# Design review: an antibody Fv against large ribosomal subunit protein eL14

Target, large ribosomal subunit protein eL14: MSAMEVGRVCVKLKGREAGRRCVIVDIIDRNYVLVTGPEDLTGVRRRRVNMSHLEPLDEKIDIERNATDEEVKAALTA

Starting Fv, with heavy (HC) and light (LC) chains each numbered sequentially: VH: QVQLVQSGAEVKKPGASVKVSCKASGYTFTSRFLNWVRQAPGQGLEWIGVILTSRGMPWLDQKFKDRVTITVDKSTSTAYMELSSLRSEDTAVYYCARMDLSDLPLYYWGQGTLVTVSS VL: EIVLTQSPATLSLSPGERATLSCRASESLLYTGTNQLNWFQQKPGQPPKLLIHAANKLESGVPSRFSGSGSGTDFTLTISSLEPEDFAVYFCQQSFVLFGTFGGGTKVEIK

Here is the predicted structure of the unmutated complex.
Amino acid sequence: MSAMEVGRVCVKLKGREAGRRCVIVDIIDRNYVLVTGPEDLTGVRRRRVNMSHLEPLDEKIDIERNATDEEVKAALTA
Amino acid sequence: QVQLVQSGAEVKKPGASVKVSCKASGYTFTSRFLNWVRQAPGQGLEWIGVILTSRGMPWLDQKFKDRVTITVDKSTSTAYMELSSLRSEDTAVYYCARMDLSDLPLYYWGQGTLVTVSS
Amino acid sequence: EIVLTQSPATLSLSPGERATLSCRASESLLYTGTNQLNWFQQKPGQPPKLLIHAANKLESGVPSRFSGSGSGTDFTLTISSLEPEDFAVYFCQQSFVLFGTFGGGTKVEIK
Repeated sequence: MSAMEVGRVCVKLKGREAGRRCVIVDIIDRNYVLVTGPEDLTGVRRRRVNMSHLEPLDEKIDIERNATDEEVKAALTA
Repeated sequence: QVQLVQSGAEVKKPGASVKVSCKASGYTFTSRFLNWVRQAPGQGLEWIGVILTSRGMPWLDQKFKDRVTITVDKSTSTAYMELSSLRSEDTAVYYCARMDLSDLPLYYWGQGTLVTVSS
Repeated sequence: EIVLTQSPATLSLSPGERATLSCRASESLLYTGTNQLNWFQQKPGQPPKLLIHAANKLESGVPSRFSGSGSGTDFTLTISSLEPEDFAVYFCQQSFVLFGTFGGGTKVEIK
């Protein structure tokens, strides 16, 4: 079972962006994380999301906490 | 060995319902997405929906949302797809198929269940 | 919503000929350096069989005459020299989003 952590690739389970991939860029508290697709890559906007609305995938990318969308995109396309 | 074994062929009348089962073995049932896909005779593949088995959480193609129910029974490692208000155009082979959490394609397919709807 | 368009619908060829099958996606399928586009072969009375995942990665046991290419939105399946067992229907499928999408298929039939 993959951990909810910075760099974790997830699938959004709820909302208009459901079924699309995103990456955790920050752990806000025990219920919320900050994610980004980024939008120009997956359609998922940078925003706070409840962890229960995410399913973690096995894949993790190497980024620092609060990485910019440009940094995330670079890691996702490397 | 991963296996998906489906229930047997069904013959139904218009207006009835059908419930197809898909029993999984050879992997951890609750860590995967399980899809339902159908194929009418001589036609292409038509995606019906997917369920996240750990949460029992389904997503359906909009054309099926009013007639299809997808569920799981974790204790038997079995998924179900029920299609109601059957019409002749629902005659098809119904498949379950599994993807992994690593963004992989539908590697494993059930043998298919022929559902025939005839008046 | 991602739409996959396959062409041609039917490809009539003889054994030994080269088959080229096209799949076009309505949006880019590239993520994590890989294209989330898969190719399946289906023979009558059988479930689809995965041939290629990630656009160009051949599945174990699939003959080397099969190859996949393309990136972003335009993808190609090539069979370099058709064998009798290759006359079948071929589908592309995207795994970029969780919700499945298949192309309409290309039937490769004997001329």

All structures and binding effects here are computed rather than measured, and may be mistaken.

1. The first trial makes LC L30V in CDR-L1, where the leucine only grazes target L41. Following this replacement, the complex shows essentially unchanged predicted binding. Valine stays just as marginally in touch with target L41, which suggests that little depends on this contact. The starting design is kept.

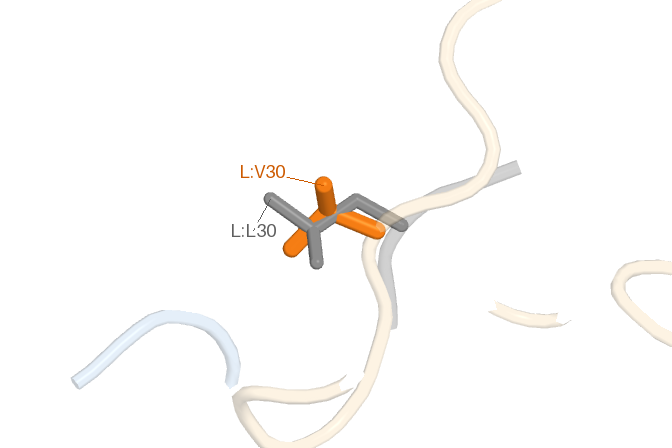
Close-up of LC L30V, with the old side chain gray and the new one orange; target residues, blue in close-ups, are too distant to be drawn here. Throughout, dashed lines are the polar contacts of just the one model drawn; only those that persist from model to model count as bonds in the text.

2. LC S95E/V97P alters CDR-L3, where the backbone of S95 hydrogen-bonds to target R21 and V97 rests against target R20. The predicted consequence is greatly weakened binding. No reliable bound arrangement emerges, so the new contacts are unknown. Proline may distort the loop, or glutamate may not fit where serine does. Neither is retained.

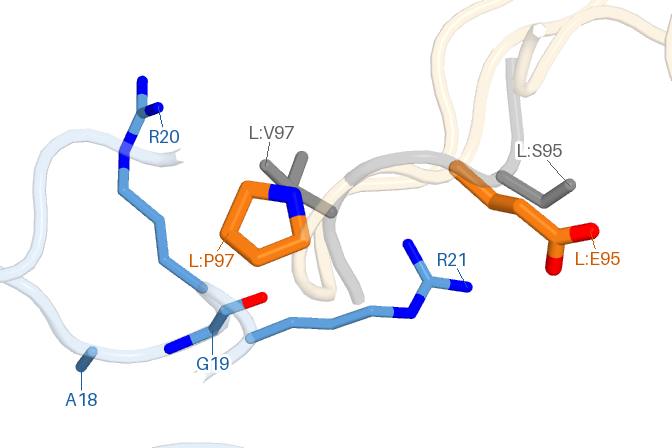
LC S95E/V97P, laid onto the earlier design's pose, with target A18, G19, R20 and R21.

3. HC L101V/LC G33R changes a CDR-H3 leucine that skims target P56, L57 and D58, and a CDR-L1 glycine that shares a backbone hydrogen bond with target L76. The variant is expected to bind about as well as the best design so far. Valine meets target L57, while arginine lies along target T77 and A78 and bonds to the latter's backbone. These gains may be offset at target L76, which loses both the backbone bond and its contact with LC Y31. The starting design stays.

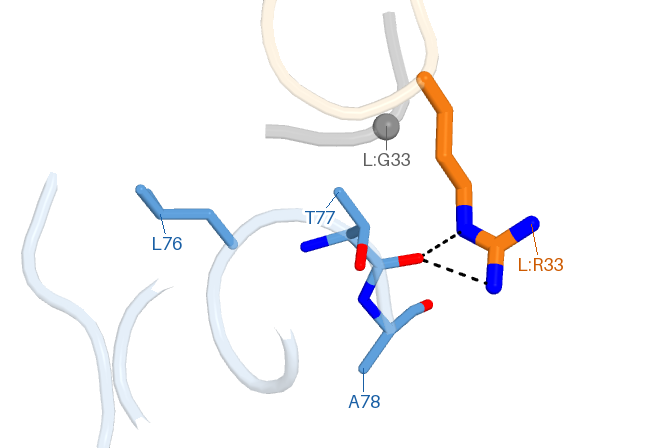
LC G33R beside target L76, T77 and A78.

4. HC S54H/LC G33H replaces a CDR-H2 serine that barely reaches target E55, along with the same glycine bonded to target L76. Relative to the best design so far, predicted binding improves. HC H54 contacts and hydrogen-bonds to target E55, and LC H33 lies against target T77 and A78, bonding to their backbones. LC Y31 loses contact with target L76, as does LC F96 with target T42. Histidine's flat, hydrogen-bonding ring plausibly suits both sites, but neither replacement is tested alone. Both are carried forward.

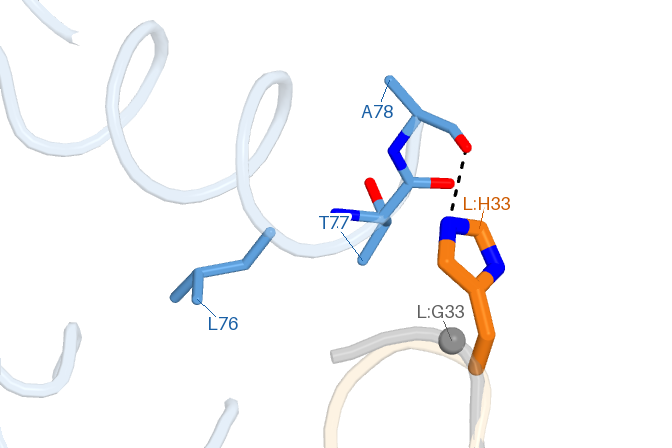
LC G33H beside target L76, T77 and A78.

5. HC F33V/L52Q changes the CDR-H1 phenylalanine resting on target E55 and the CDR-H2 leucine touching target L13 and E55. The pair is computed to reduce affinity. Valine still meets target E55, but glutamine keeps only target L13. Despite some new packing elsewhere, HC H54 loses its bond to target E55, and HC R55 loses its bond to target S52 and its contact with target L13. The original hydrophobic residues may help position these polar neighbors. The pair is dropped.

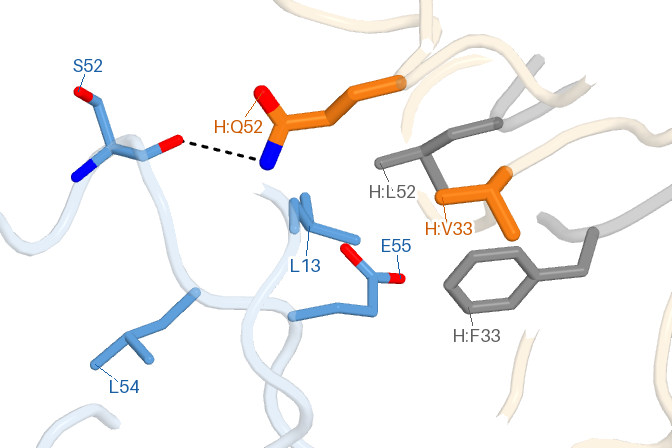
HC F33V/L52Q with target L13, S52, L54 and E55.

6. HC T30R/LC Y31E replaces a CDR-H1 threonine with no stable target contact and a CDR-L1 tyrosine packed against target R21 and T42. Following these replacements, the modelled complex shows severely impaired binding. Arginine only brushes target D58. Glutamate touches target T42 and forms a salt bridge with target R21, which loses its hydrogen bond to LC Q36. The likeliest reading is that a charge pair cannot make up for the aromatic ring, although the arginine may contribute. Neither is kept.

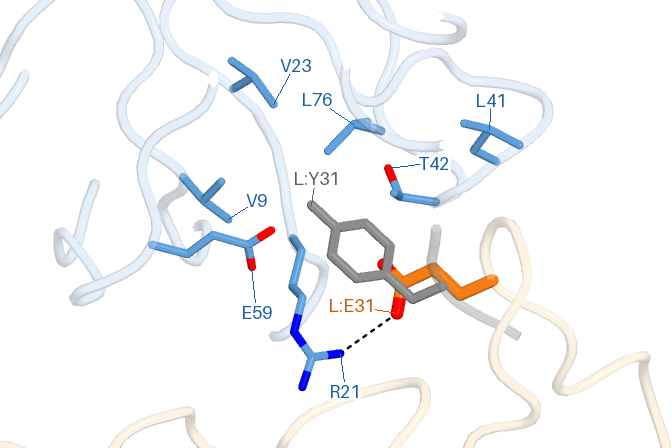
LC Y31E among target V9, R21, V23, L41, T42, E59 and L76.

7. HC S102K/LC H33R alters a CDR-H3 serine at the fringe of target D58 and the histidine that packs and bonds with target T77 and A78. The variant is predicted to be about as effective a binder as the best design so far. Lysine grazes target R21, arginine keeps only the packing against target T77, and HC W59 loses its bond to the target L13 backbone. With trial 3, this hints that LC position 33 is tolerant and that HC H54 may matter more in trial 4. Neither replacement is adopted.

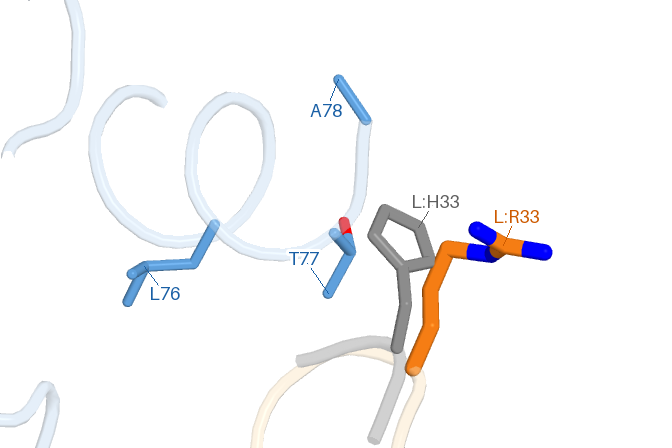
LC H33R with target L76, T77 and A78.

8. HC L52N/R55L acts on CDR-H2. The leucine touches target L13 and E55, while the arginine contacts target L13, bonds to the backbones of target S52 and L54, and forms a salt bridge with target E55. Against the best design so far, predicted binding deteriorates. Asparagine hydrogen-bonds to target E55, but the new leucine hardly reaches that residue and HC H54 loses its bond to it. Removing the arginine's network probably costs binding, as may the lost packing at HC position 52. The pair is discarded.

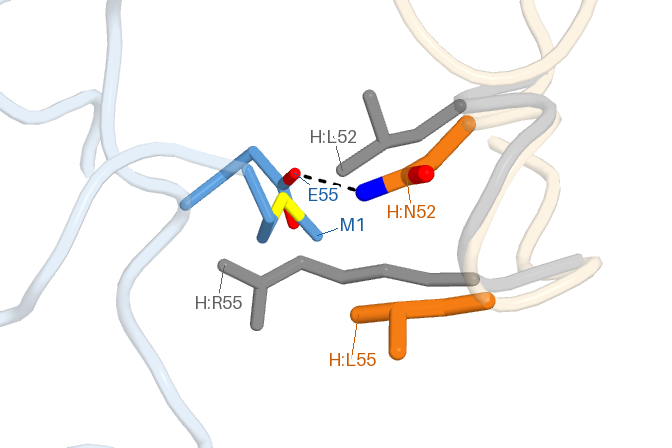
HC L52N/R55L, with the old binder laid onto the new pose, near target M1 and E55.

9. HC W59G removes a CDR-H2 tryptophan that leans on target L13 and hydrogen-bonds to its backbone. The replacement is computed to be roughly affinity-neutral. Glycine makes no lasting contact, so the tryptophan's interactions seem dispensable, perhaps because HC L52 and R55 also cover target L13. With no gain, the design keeps HC W59.

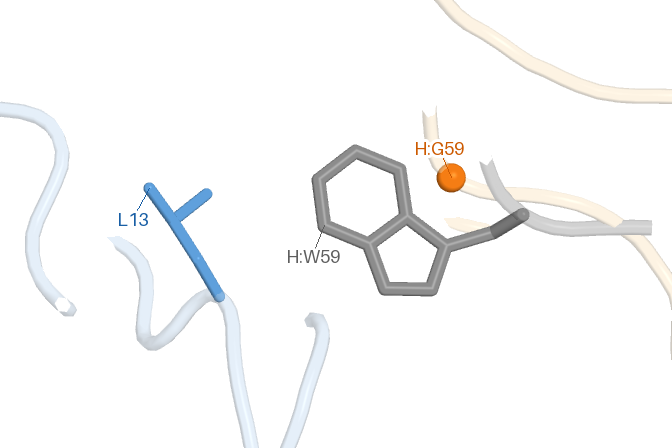
HC W59G next to target L13.

10. HC L52M/LC S95K changes the leucine against target L13 and E55 and the serine whose backbone bonds to target R21. Following these replacements, predicted binding is badly impaired. The complex cannot be placed with confidence, so contacts offer no explanation. Both this trial and trial 2 put a long, charged residue at LC position 95, and their opposite charges suggest a problem of fit, though each comes with a second replacement. Neither change is kept.

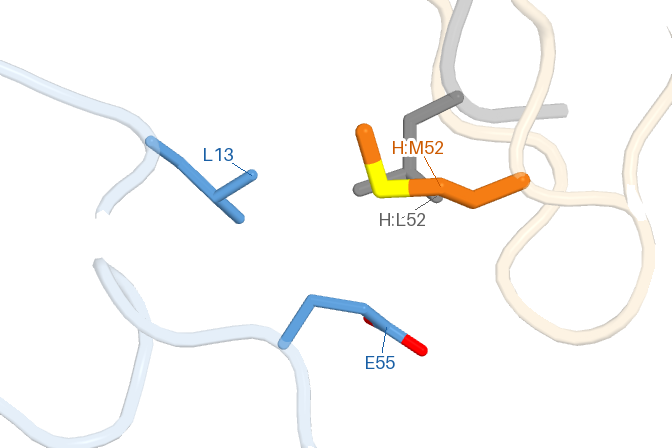
HC L52M with target L13 and E55.

11. HC T53I/LC T32N replaces a CDR-H2 threonine lacking any consistent target contact and a CDR-L1 threonine that now only packs against target L76. The predicted consequence is greatly strengthened binding. Asparagine keeps that packing, hydrogen-bonds to target E59 and pairs backbone to backbone with target L76, restoring bonds seen in the starting design. LC Y31 and H33 also gain contact with target L76. A better-seated CDR-L1 is the likely reason, although the isoleucine, still without a stable contact, could help indirectly. Both are carried forward.

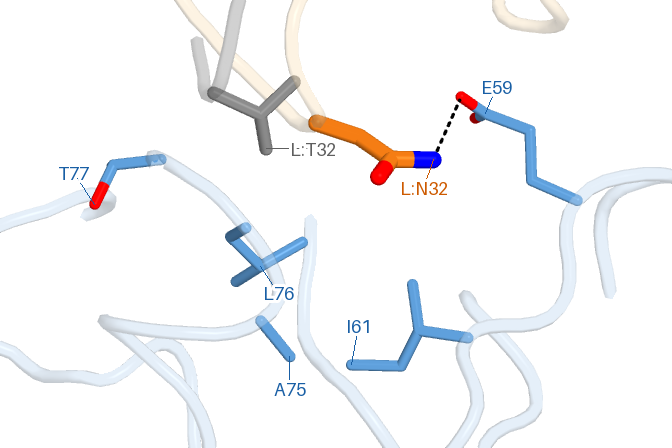
LC T32N with target E59, I61, A75, L76 and T77.

12. LC Y31F removes the hydroxyl from a ring now lying against target V9, R21, T42 and L76. The variant is a stronger predicted binder than the best design so far. Phenylalanine touches the same residues, and HC M57 loses contact with target K14, so the contacts do not explain the gain. Possibly this partly hydrophobic pocket prefers a ring with no polar group to bury. The replacement is carried forward.

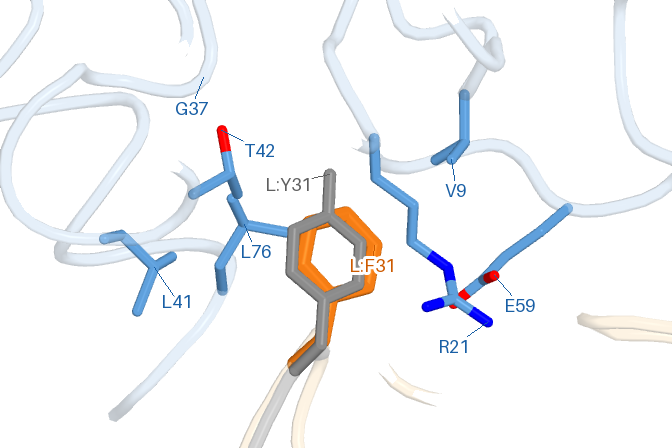
LC Y31F among target V9, R21, G37, L41, T42, E59 and L76.

13. HC L101K/L106I alters CDR-H3, where the backbone of L101 now bonds to target R21 and L106 has no regular target partner. Relative to the best design so far, predicted binding remains about the same. Neither new residue holds a contact, but LC Q36 gains a hydrogen bond to target R21, which may compensate for the one lost. Both leucines stay.

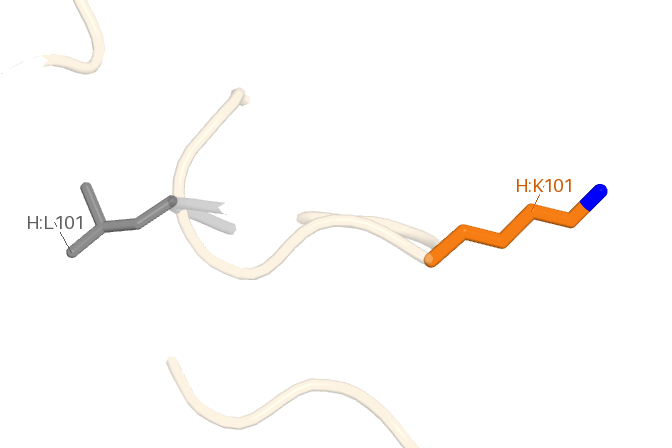
HC L101K, with the old binder laid onto the new pose and no target residue near enough to draw.

14. HC R55K/LC F31R changes the arginine that engages target L13, S52, L54 and E55, and the ring set against target V9, R21, T42 and L76. The pair is computed to reduce affinity sharply. Lysine retains the contacts with target L13 and S52 but loses the bond to target L54 and the salt bridge. LC R31 forms a salt bridge with target E59, yet gives up most of the pocket and brings its positive charge close to target R21. Either replacement could account for the loss, and neither is kept.

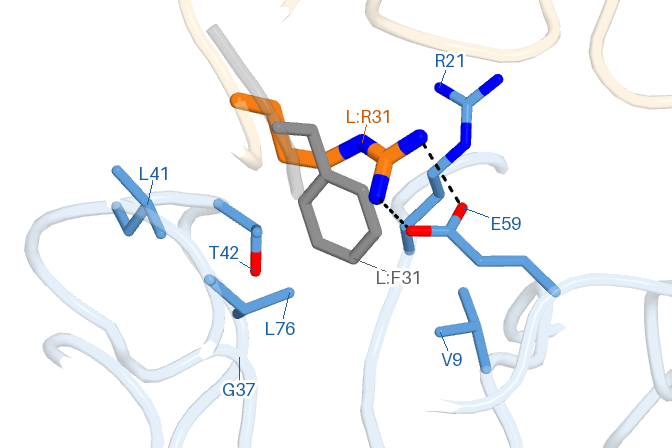
LC F31R among target V9, R21, G37, L41, T42, E59 and L76.

15. LC N32F replaces the asparagine that touches target E59 and L76, hydrogen-bonding to the former and to the backbone of the latter. Following this replacement, the complex shows much poorer predicted binding. Phenylalanine packs against target I61 and L76, but both bonds disappear, while LC Q36 gains one to target R21. Hydrophobic bulk apparently cannot substitute for a compact polar fit here. The asparagine stays.

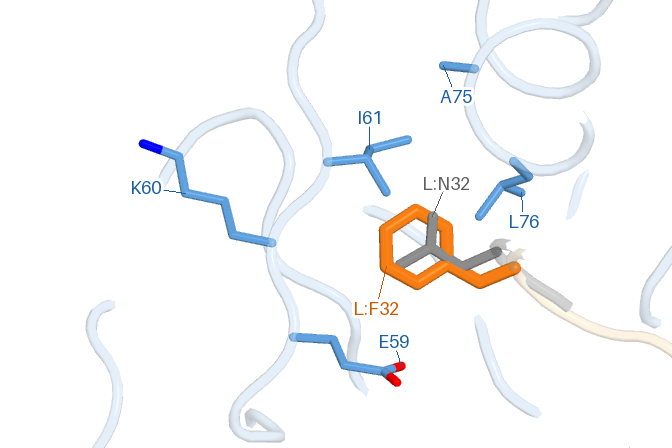
LC N32F with target E59, K60, I61, A75 and L76.

The best design overall comes from trial 12. It carries HC T53I/S54H and LC Y31F/T32N/G33H, has a confidently modelled interface, and is predicted to bind far better than the starting Fv.

Final sequence: VH: QVQLVQSGAEVKKPGASVKVSCKASGYTFTSRFLNWVRQAPGQGLEWIGVILIHRGMPWLDQKFKDRVTITVDKSTSTAYMELSSLRSEDTAVYYCARMDLSDLPLYYWGQGTLVTVSS VL: EIVLTQSPATLSLSPGERATLSCRASESLLFNHTNQLNWFQQKPGQPPKLLIHAANKLESGVPSRFSGSGSGTDFTLTISSLEPEDFAVYFCQQSFVLFGTFGGGTKVEIK

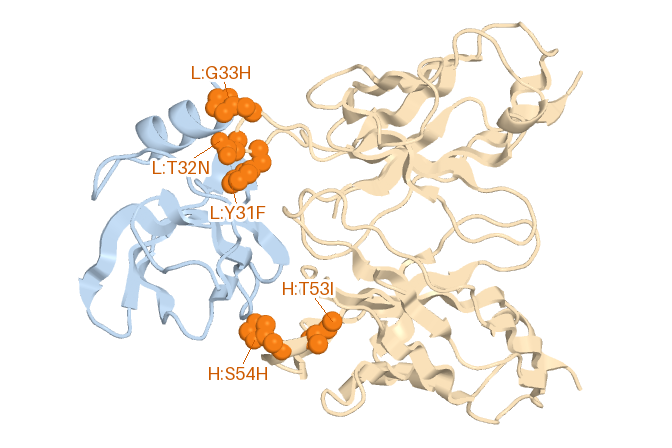
The whole final complex, with the target pale blue, the binder pale orange and side chains that differ from the start as orange spheres.

The predictions favor a CDR-L1 that fits closely against the target. LC position 31 is best served by an aromatic ring against target V9, R21, T42 and L76, with phenylalanine ahead of tyrosine. LC position 32 favors a small polar residue, here asparagine, bonding to target E59 while the backbone pairs with target L76. Single replacements support both preferences. CDR-L3 runs along target A18 to R21, relying partly on backbone bonds, and appears safest with LC S95 and V97 intact.

On the heavy chain, the predictions favor surrounding target E55 with the hydrophobic HC L52, the hydrogen-bonding HC H54 and the positively charged HC R55, though this evidence comes from paired replacements. HC R32 adds salt bridges to target E55 and D58 in the final model but is untested. HC positions 59, 101, 102 and 106 and LC positions 30 and 33 appear tolerant of the changes tried.

The predictions argue against charged residues at LC positions 31 and 95, a bulky hydrophobic ring at LC position 32, and disturbing HC L52 or R55. Variants that gain a salt bridge while giving up the ring at LC position 31 fare far worse in the models, whichever charge they introduce.